User: How does this starting minibinder sit on its target, an RlpA-like double-psi beta-barrel domain-containing protein from Agaricomycetes incertae sedis?

Target: MQFSMIAKFALLSLAASFAHGTPLASGEGQLERRQSYSNARMTWYNADGTGSCGNTVTNSEYIVALDSALYDSGAHCGKSITIEYDGKTAQATIADECPGCPSGGLDLTESLFEHFASLDVGVIYGDWYYN

Starting design: DDDDERIKYLLRRLYEAVPEDMRRYVQRQRHPVDHYLKLYDRRIKKEFFRDIIKVLEFILAGEPDNPEVRRIAEELIEILRRAIAQ

This is the structural model for those sequences.
Amino acid sequence: MQFSMIAKFALLSLAASFAHGTPLASGEGQLERRQSYSNARMTWYNADGTGSCGNTVTNSEYIVALDSALYDSGAHCGKSITIEYDGKTAQATIADECPGCPSGGLDLTESLFEHFASLDVGVIYGDWYYN
Amino acid sequence: DDDDERIKYLLRRLYEAVPEDMRRYVQRQRHPVDHYLKLYDRRIKKEFFRDIIKVLEFILAGEPDNPEVRRIAEELIEILRRAIAQ
């Protein structure tokens, strides 16, 4: 009752703090600076050929395809990322576009996926961030 | 099953029908298709089907000149949506 009104005020205060250039607005820029993704879906594909970024890629290279929104017409082509899954890490290069991927999802070369798990697993959920 | 074979057949036909610069997106779905069709976990199989639908919609948004592309993509979407609903 009274606490319900206090909770509503607390929520409004948090929202107002966020709207007035608070640490969360700075945290919004901080999130962009970090550009990290947690529990992201990761699949594999055969990358041999010319990728969307225009370079020839091979399936033995550590490259990823970004979902179309993150791909953003190649804005991140050539950038390095770090992927973490199951206590393992790897660095990879953005070189392709994955129109089938969910937001924040990655399609990994077969060799890169195999670093983390058997291809038979099919799908893993890990973290990644821009380096 | 019959739907699985139809999906593989239509993906092959789509690969042949799309412009060269779109072929990699279709092949990306064709290459792992046998693996995902064999999975016991239907949730992962359905996720793969949703991925294919997104690729098909991406191709259709490009307004392909070849009417065969639209015909194949629309049949695929119908089959895949039915399979997801089960």

Model: The binder's second helix lies across target W44, Y45, D96 and E97, while its third meets target R41 and the loop around P99 and G100. All structures and binding changes here are computational predictions, with nothing measured.

User: What does the substitution F58V do?

Model: Binder F58, in helix 3, rests on target P99. Valine is predicted to impair binding, and the variant cannot be placed with confidence. Aromatic rings stack well on proline, and valine is probably too short to compensate.

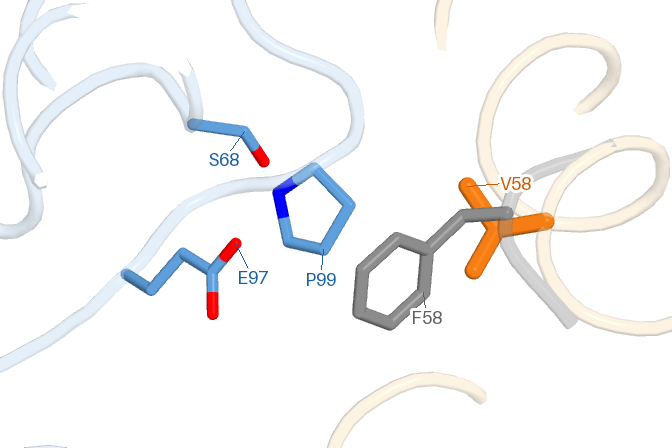
F58V near target S68, E97 and P99, with the old side chain gray, the new one orange and target residues blue. In every panel, a dashed line is a polar contact in that particular model; the text follows the consensus of the predictions, so the two can differ.

User: What about Y25F with F58A?

Model: Both binder rings touch target P99, and Y25, in helix 2, also hydrogen-bonds to target S52 and E97. The pair underperforms in silico. F25 keeps only the proline contact, and A58 has no lasting partner. Either change could be responsible, though losing the ring at 58 fits the valine result.

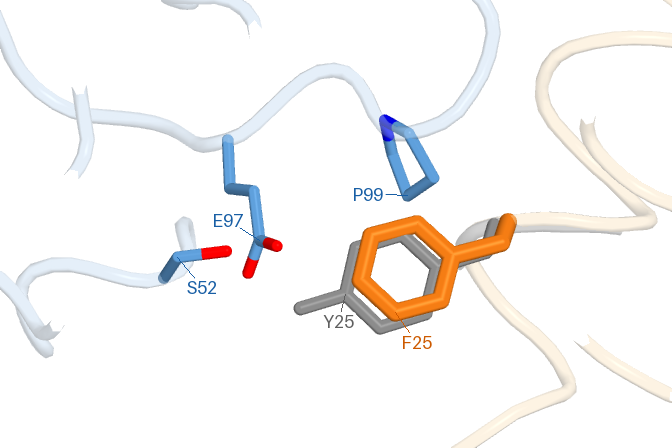
Y25F beside target S52, E97 and P99.

User: And K54Y?

Model: K54, in helix 3, lies against target G100 and hydrogen-bonds to the C101 backbone. Tyrosine is predicted to impair binding severely. No reliable pose emerges, so one can only guess that a rigid ring suits this loop less than a flexible donor.

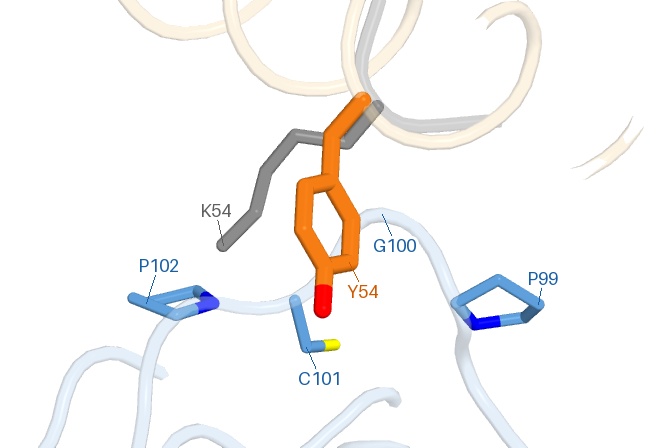
K54Y overlaid on the earlier design's pose, near target P99, G100, C101 and P102.

User: How does H35F fare?

Model: H35, in helix 2, touches target W44 and D120 and hydrogen-bonds to the L119 backbone. The variant outperforms the start by a wide margin in silico and becomes the working design. F35 contacts target W44, D120 and G122. Although hydrogen bonds disappear here and elsewhere, a nonpolar ring likely covers the tryptophan patch better.

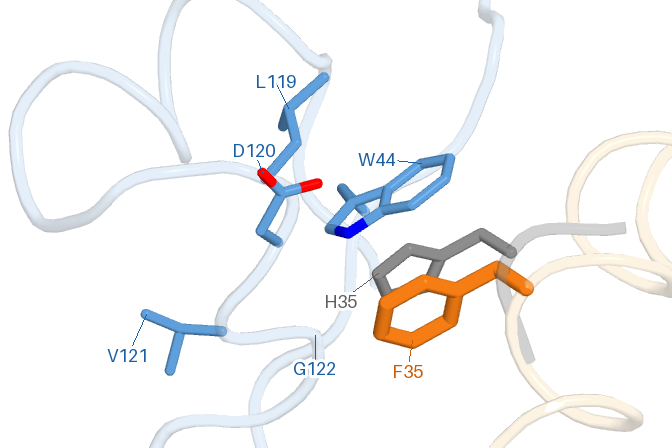
H35F among target W44, L119, D120, V121 and G122.

User: What happens with P32K?

Model: P32, also in helix 2, sits on target W44. Lysine is predicted to improve binding and is carried forward. It lies along target Y45 and forms a salt bridge with D107. That charge pairing probably helps, and removing proline may also steady the helix.

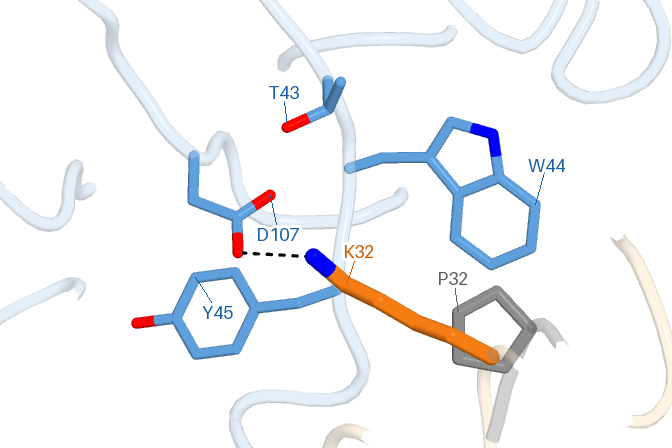
P32K near target T43, W44, Y45 and D107.

User: How does D51Q compare?

Model: D51, in helix 3, forms a salt bridge with target R41 and touches G100. Glutamine underperforms the working design in silico. It still touches G100 but offers R41 only a neutral hydrogen bond, and binder K54 loses its backbone bond. The negative charge seems to matter.

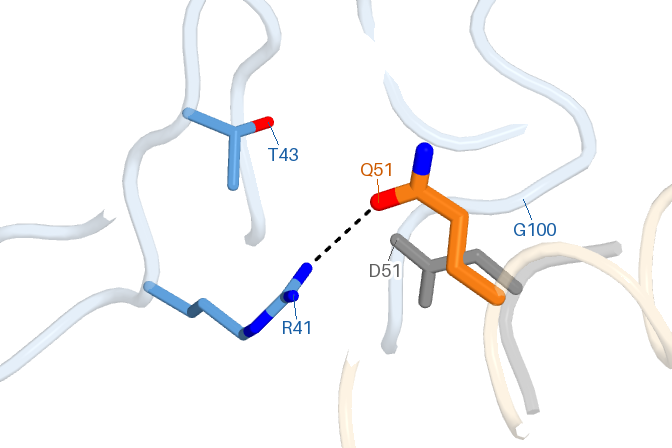
D51Q beside target R41, T43 and G100.

User: And K32M together with D51Y?

Model: Binder K32 pairs with target D107, and D51 with target R41. Replacing both is predicted to impair binding. M32 rests on target W44 and Y45, while Y51 touches C98 and G100 and hydrogen-bonds to D107. These contacts apparently cannot replace the salt bridges, though neither substitution can be singled out.

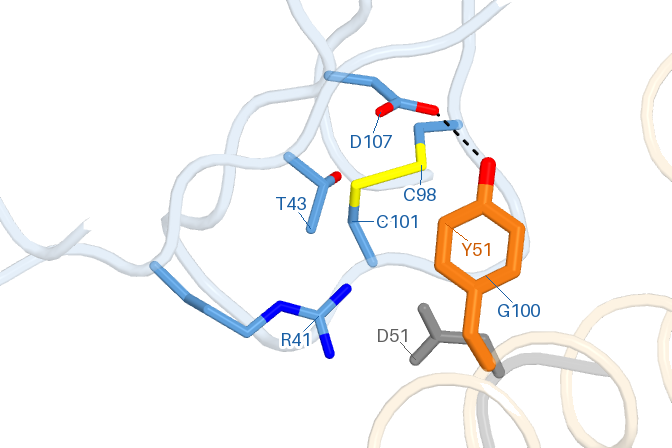
D51Y among target R41, T43, C98, G100, C101 and D107.

User: What does Y36Q do?

Model: Y36, in helix 2, hydrogen-bonds to the backbone of target G122. Predicted binding is about unchanged, so tyrosine stays. Glutamine only grazes target W44, suggesting that the original bond contributes little.

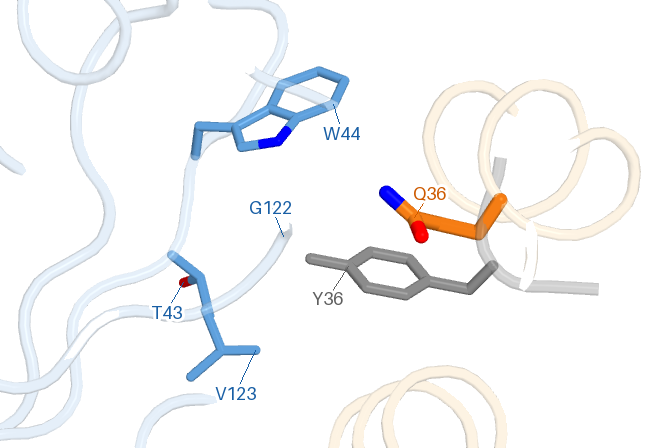
Y36Q near target T43, W44, G122 and V123.

User: What about K54R with G62R?

Model: In helix 3, K54 holds target G100 and C101, while G62 has no regular target contact. Together, the substitutions are predicted to improve binding, and both enter the working design. R54 hydrogen-bonds to the target G100 backbone and spreads over G100, C101 and P102, despite the like charge of target R41 nearby. R62 gains no partner. Broader loop coverage is a plausible reason, but the pair's effects are not separated.

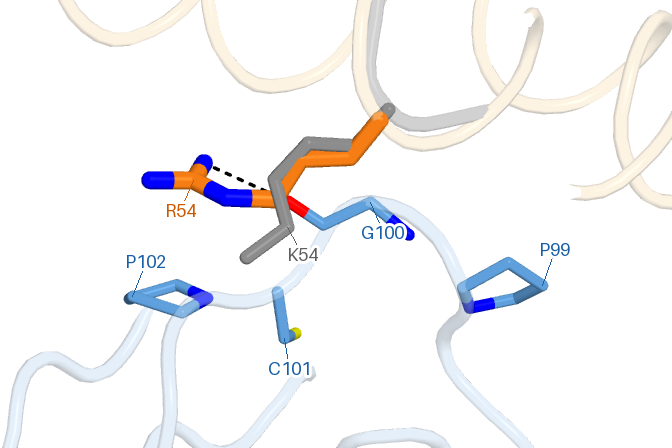
K54R beside target P99, G100, C101 and P102.

User: How does R28M fare?

Model: R28, in helix 2, touches target Y45, pairs with D96 and hydrogen-bonds to the E97 backbone. Methionine performs about equally in silico and is not adopted. It retains only Y45, but binder R24 takes over the D96 salt bridge, which may offset the loss.

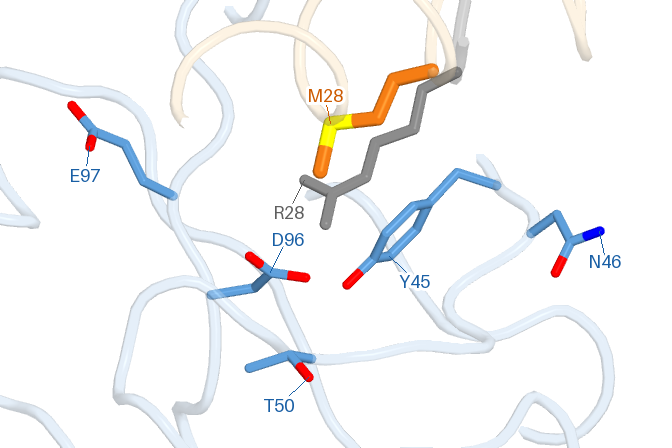
R28M near target Y45, N46, T50, D96 and E97.

User: And R24K?

Model: R24, in helix 2, hydrogen-bonds to target S52. Lysine leaves predicted binding much the same, and arginine remains. K24 bonds to the target T50 backbone instead, so this loop seems to accept either donor.

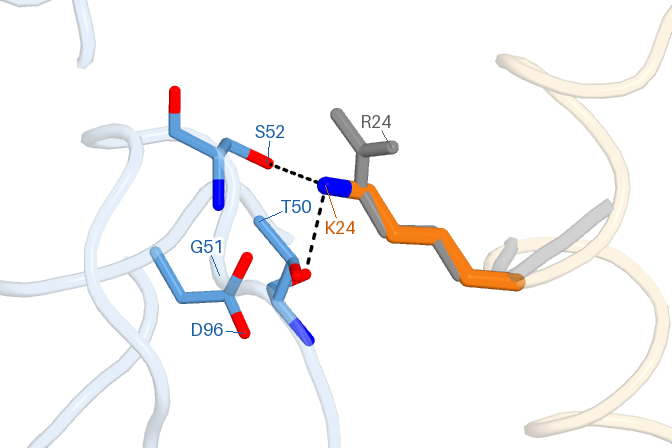
R24K near target T50, G51, S52 and D96.

User: What happens with R81E?

Model: R81, in helix 4, has no persistent target contact. The charge reversal is roughly neutral in silico and is not kept. Glutamate finds no partner either, probably being too distant to matter.

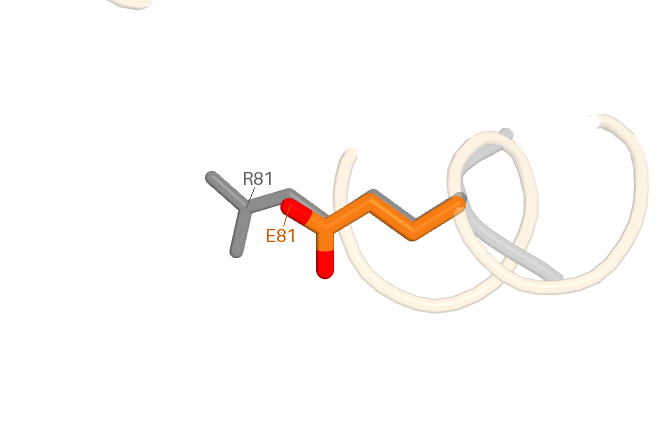
R81E, with no target residue close enough to draw.

User: How does Y25D compare?

Model: Binder Y25 hydrogen-bonds to target S52 and E97 and leans on P99. With aspartate, the variant underperforms in silico. D25 scarcely reaches P99 and makes neither bond. Losing the ring likely hurts, as may placing an acid near target E97.

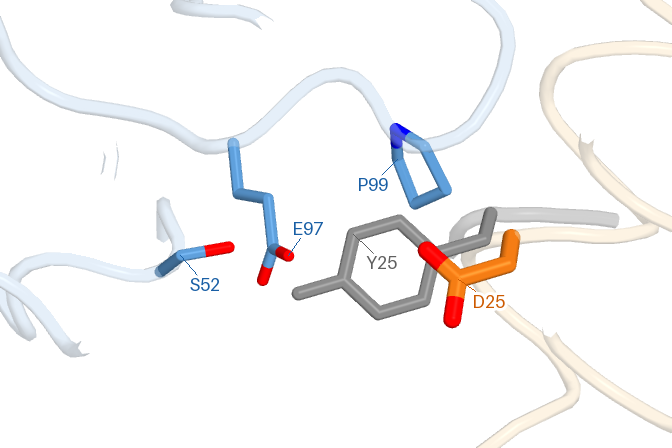
Y25D beside target S52, E97 and P99.

User: And Y25F alone?

Model: This removes the hydroxyl that bonds to target S52 and E97. Predicted binding holds about level, and the working design stands. F25 still rests on target P99, suggesting that the ring matters more than the hydroxyl. That points toward F58A in the earlier pair, although the background differs.

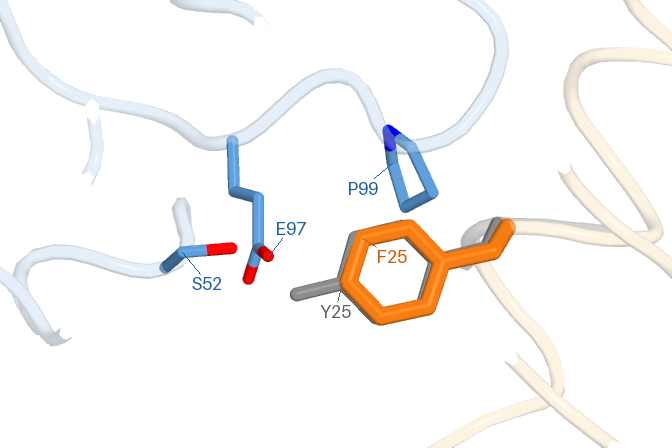
Y25F near target S52, E97 and P99.

User: What does R54L do?

Model: Binder R54 covers target G100 through P102 and bonds to the G100 backbone. Leucine is predicted to impair binding. It touches only G100, presumably because it is shorter and its side chain cannot donate a hydrogen bond.

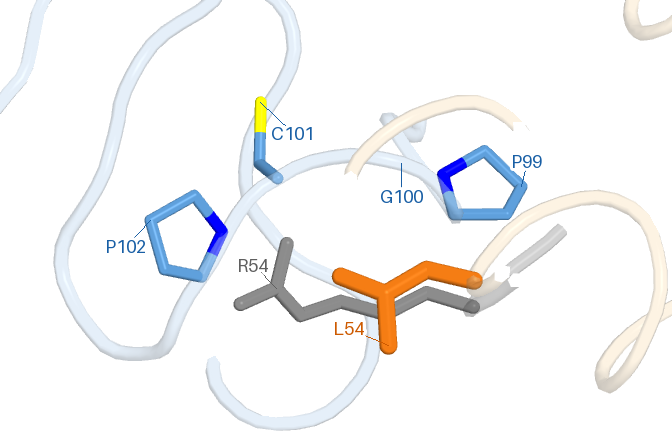
R54L beside target P99, G100, C101 and P102.

User: What about E47D?

Model: E47, in helix 3, forms a salt bridge with target R41. The variant ties approximately with the working design in silico, so glutamate stays. Aspartate preserves the bridge, suggesting that either length will do.

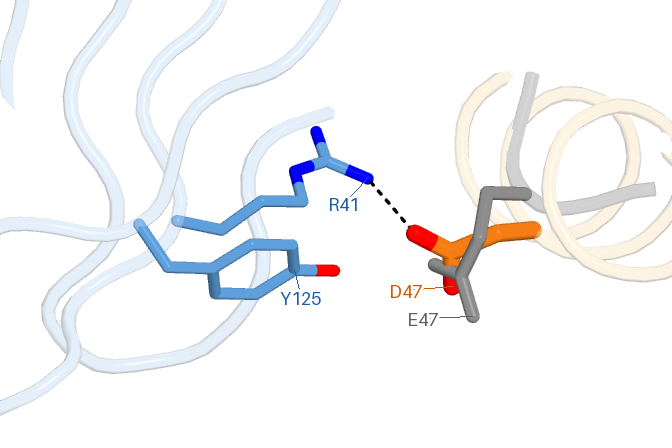
E47D near target R41 and Y125.

User: And R24K combined with Y25F?

Model: Both original residues hydrogen-bond to target S52, and Y25 also contacts E97 and P99. No clear change in binding is predicted, and neither substitution is retained. K24 reaches target T50, S52 and D96, while F25 rests on E97 and P99. The extra lysine contacts bring no evident gain.

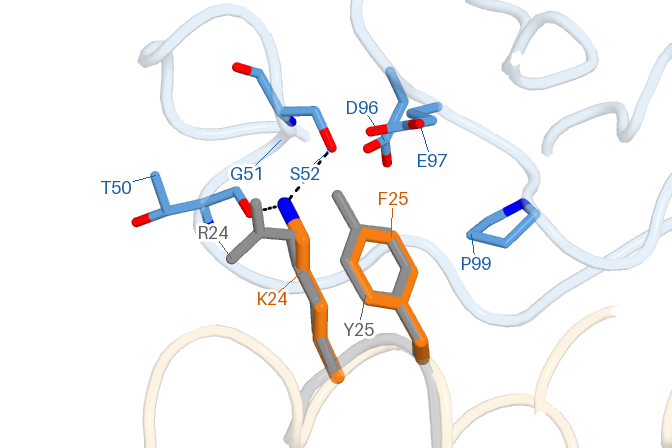
R24K and Y25F near target T50, G51, S52, D96, E97 and P99.

User: How does H31L fare?

Model: H31, in helix 2, now simply rests against target N46. Leucine makes little difference in silico and is left out. It touches the same residue, so the contact seems not to need histidine's polarity.

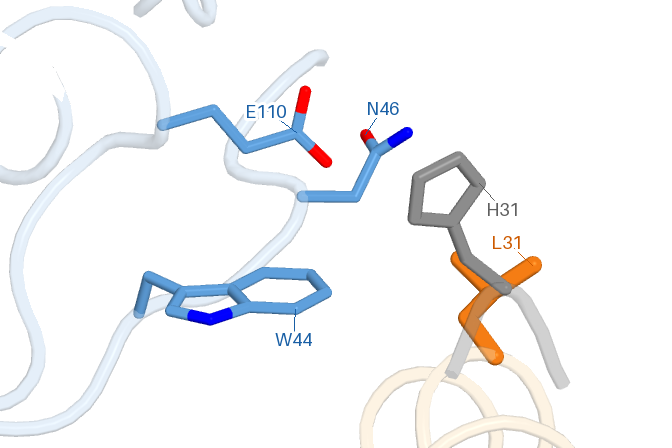
H31L near target W44, N46 and E110.

User: What happens with R54Y?

Model: Binder R54 spans the target loop from G100 to P102, with a backbone hydrogen bond. Tyrosine underperforms in silico, touching only G100. As with leucine and the earlier tyrosine, this position appears to need a long, flexible, basic side chain that can reach the backbone.

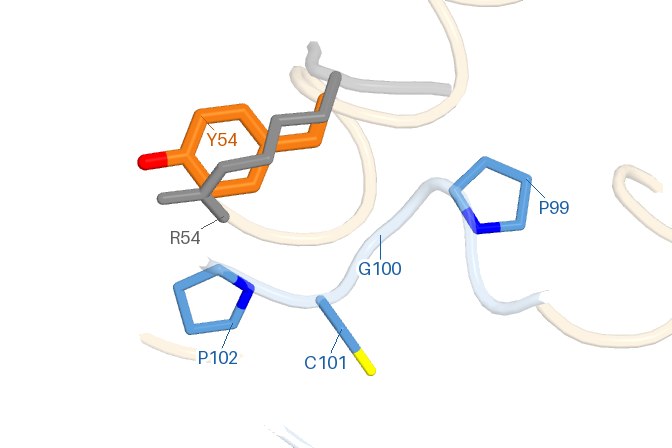
R54Y beside target P99, G100, C101 and P102.

User: Which design comes out best?

Model: The one carrying H35F, P32K, K54R and G62R. It far outperforms the start in silico, with a confidently predicted interface.

Final design: DDDDERIKYLLRRLYEAVPEDMRRYVQRQRHKVDFYLKLYDRRIKKEFFRDIIRVLEFILAREPDNPEVRRIAEELIEILRRAIAQ

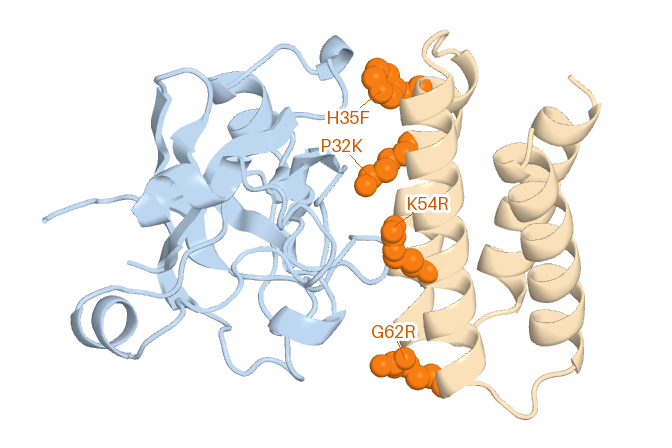
The final complex, with the target pale blue, the binder pale orange and side chains that differ from the start as orange spheres.

User: What does this target want from a binder?

Model: The predictions favor phenylalanine at binder position 35 against target W44, and aromatic rings at 25 and 58 around target P99. They also favor lysine at 32 for target D107, an acid at 51 for target R41, and a long basic residue at 54, arginine in the best design, along the target G100 loop. Binder positions 24, 28, 31, 36 and 47 tolerate the substitutions tried, though target D96 keeps a basic partner and R41 its acids throughout those variants. The changes to avoid are small side chains at 58, aspartate at 25, neutral residues at 51, and leucine or tyrosine at 54.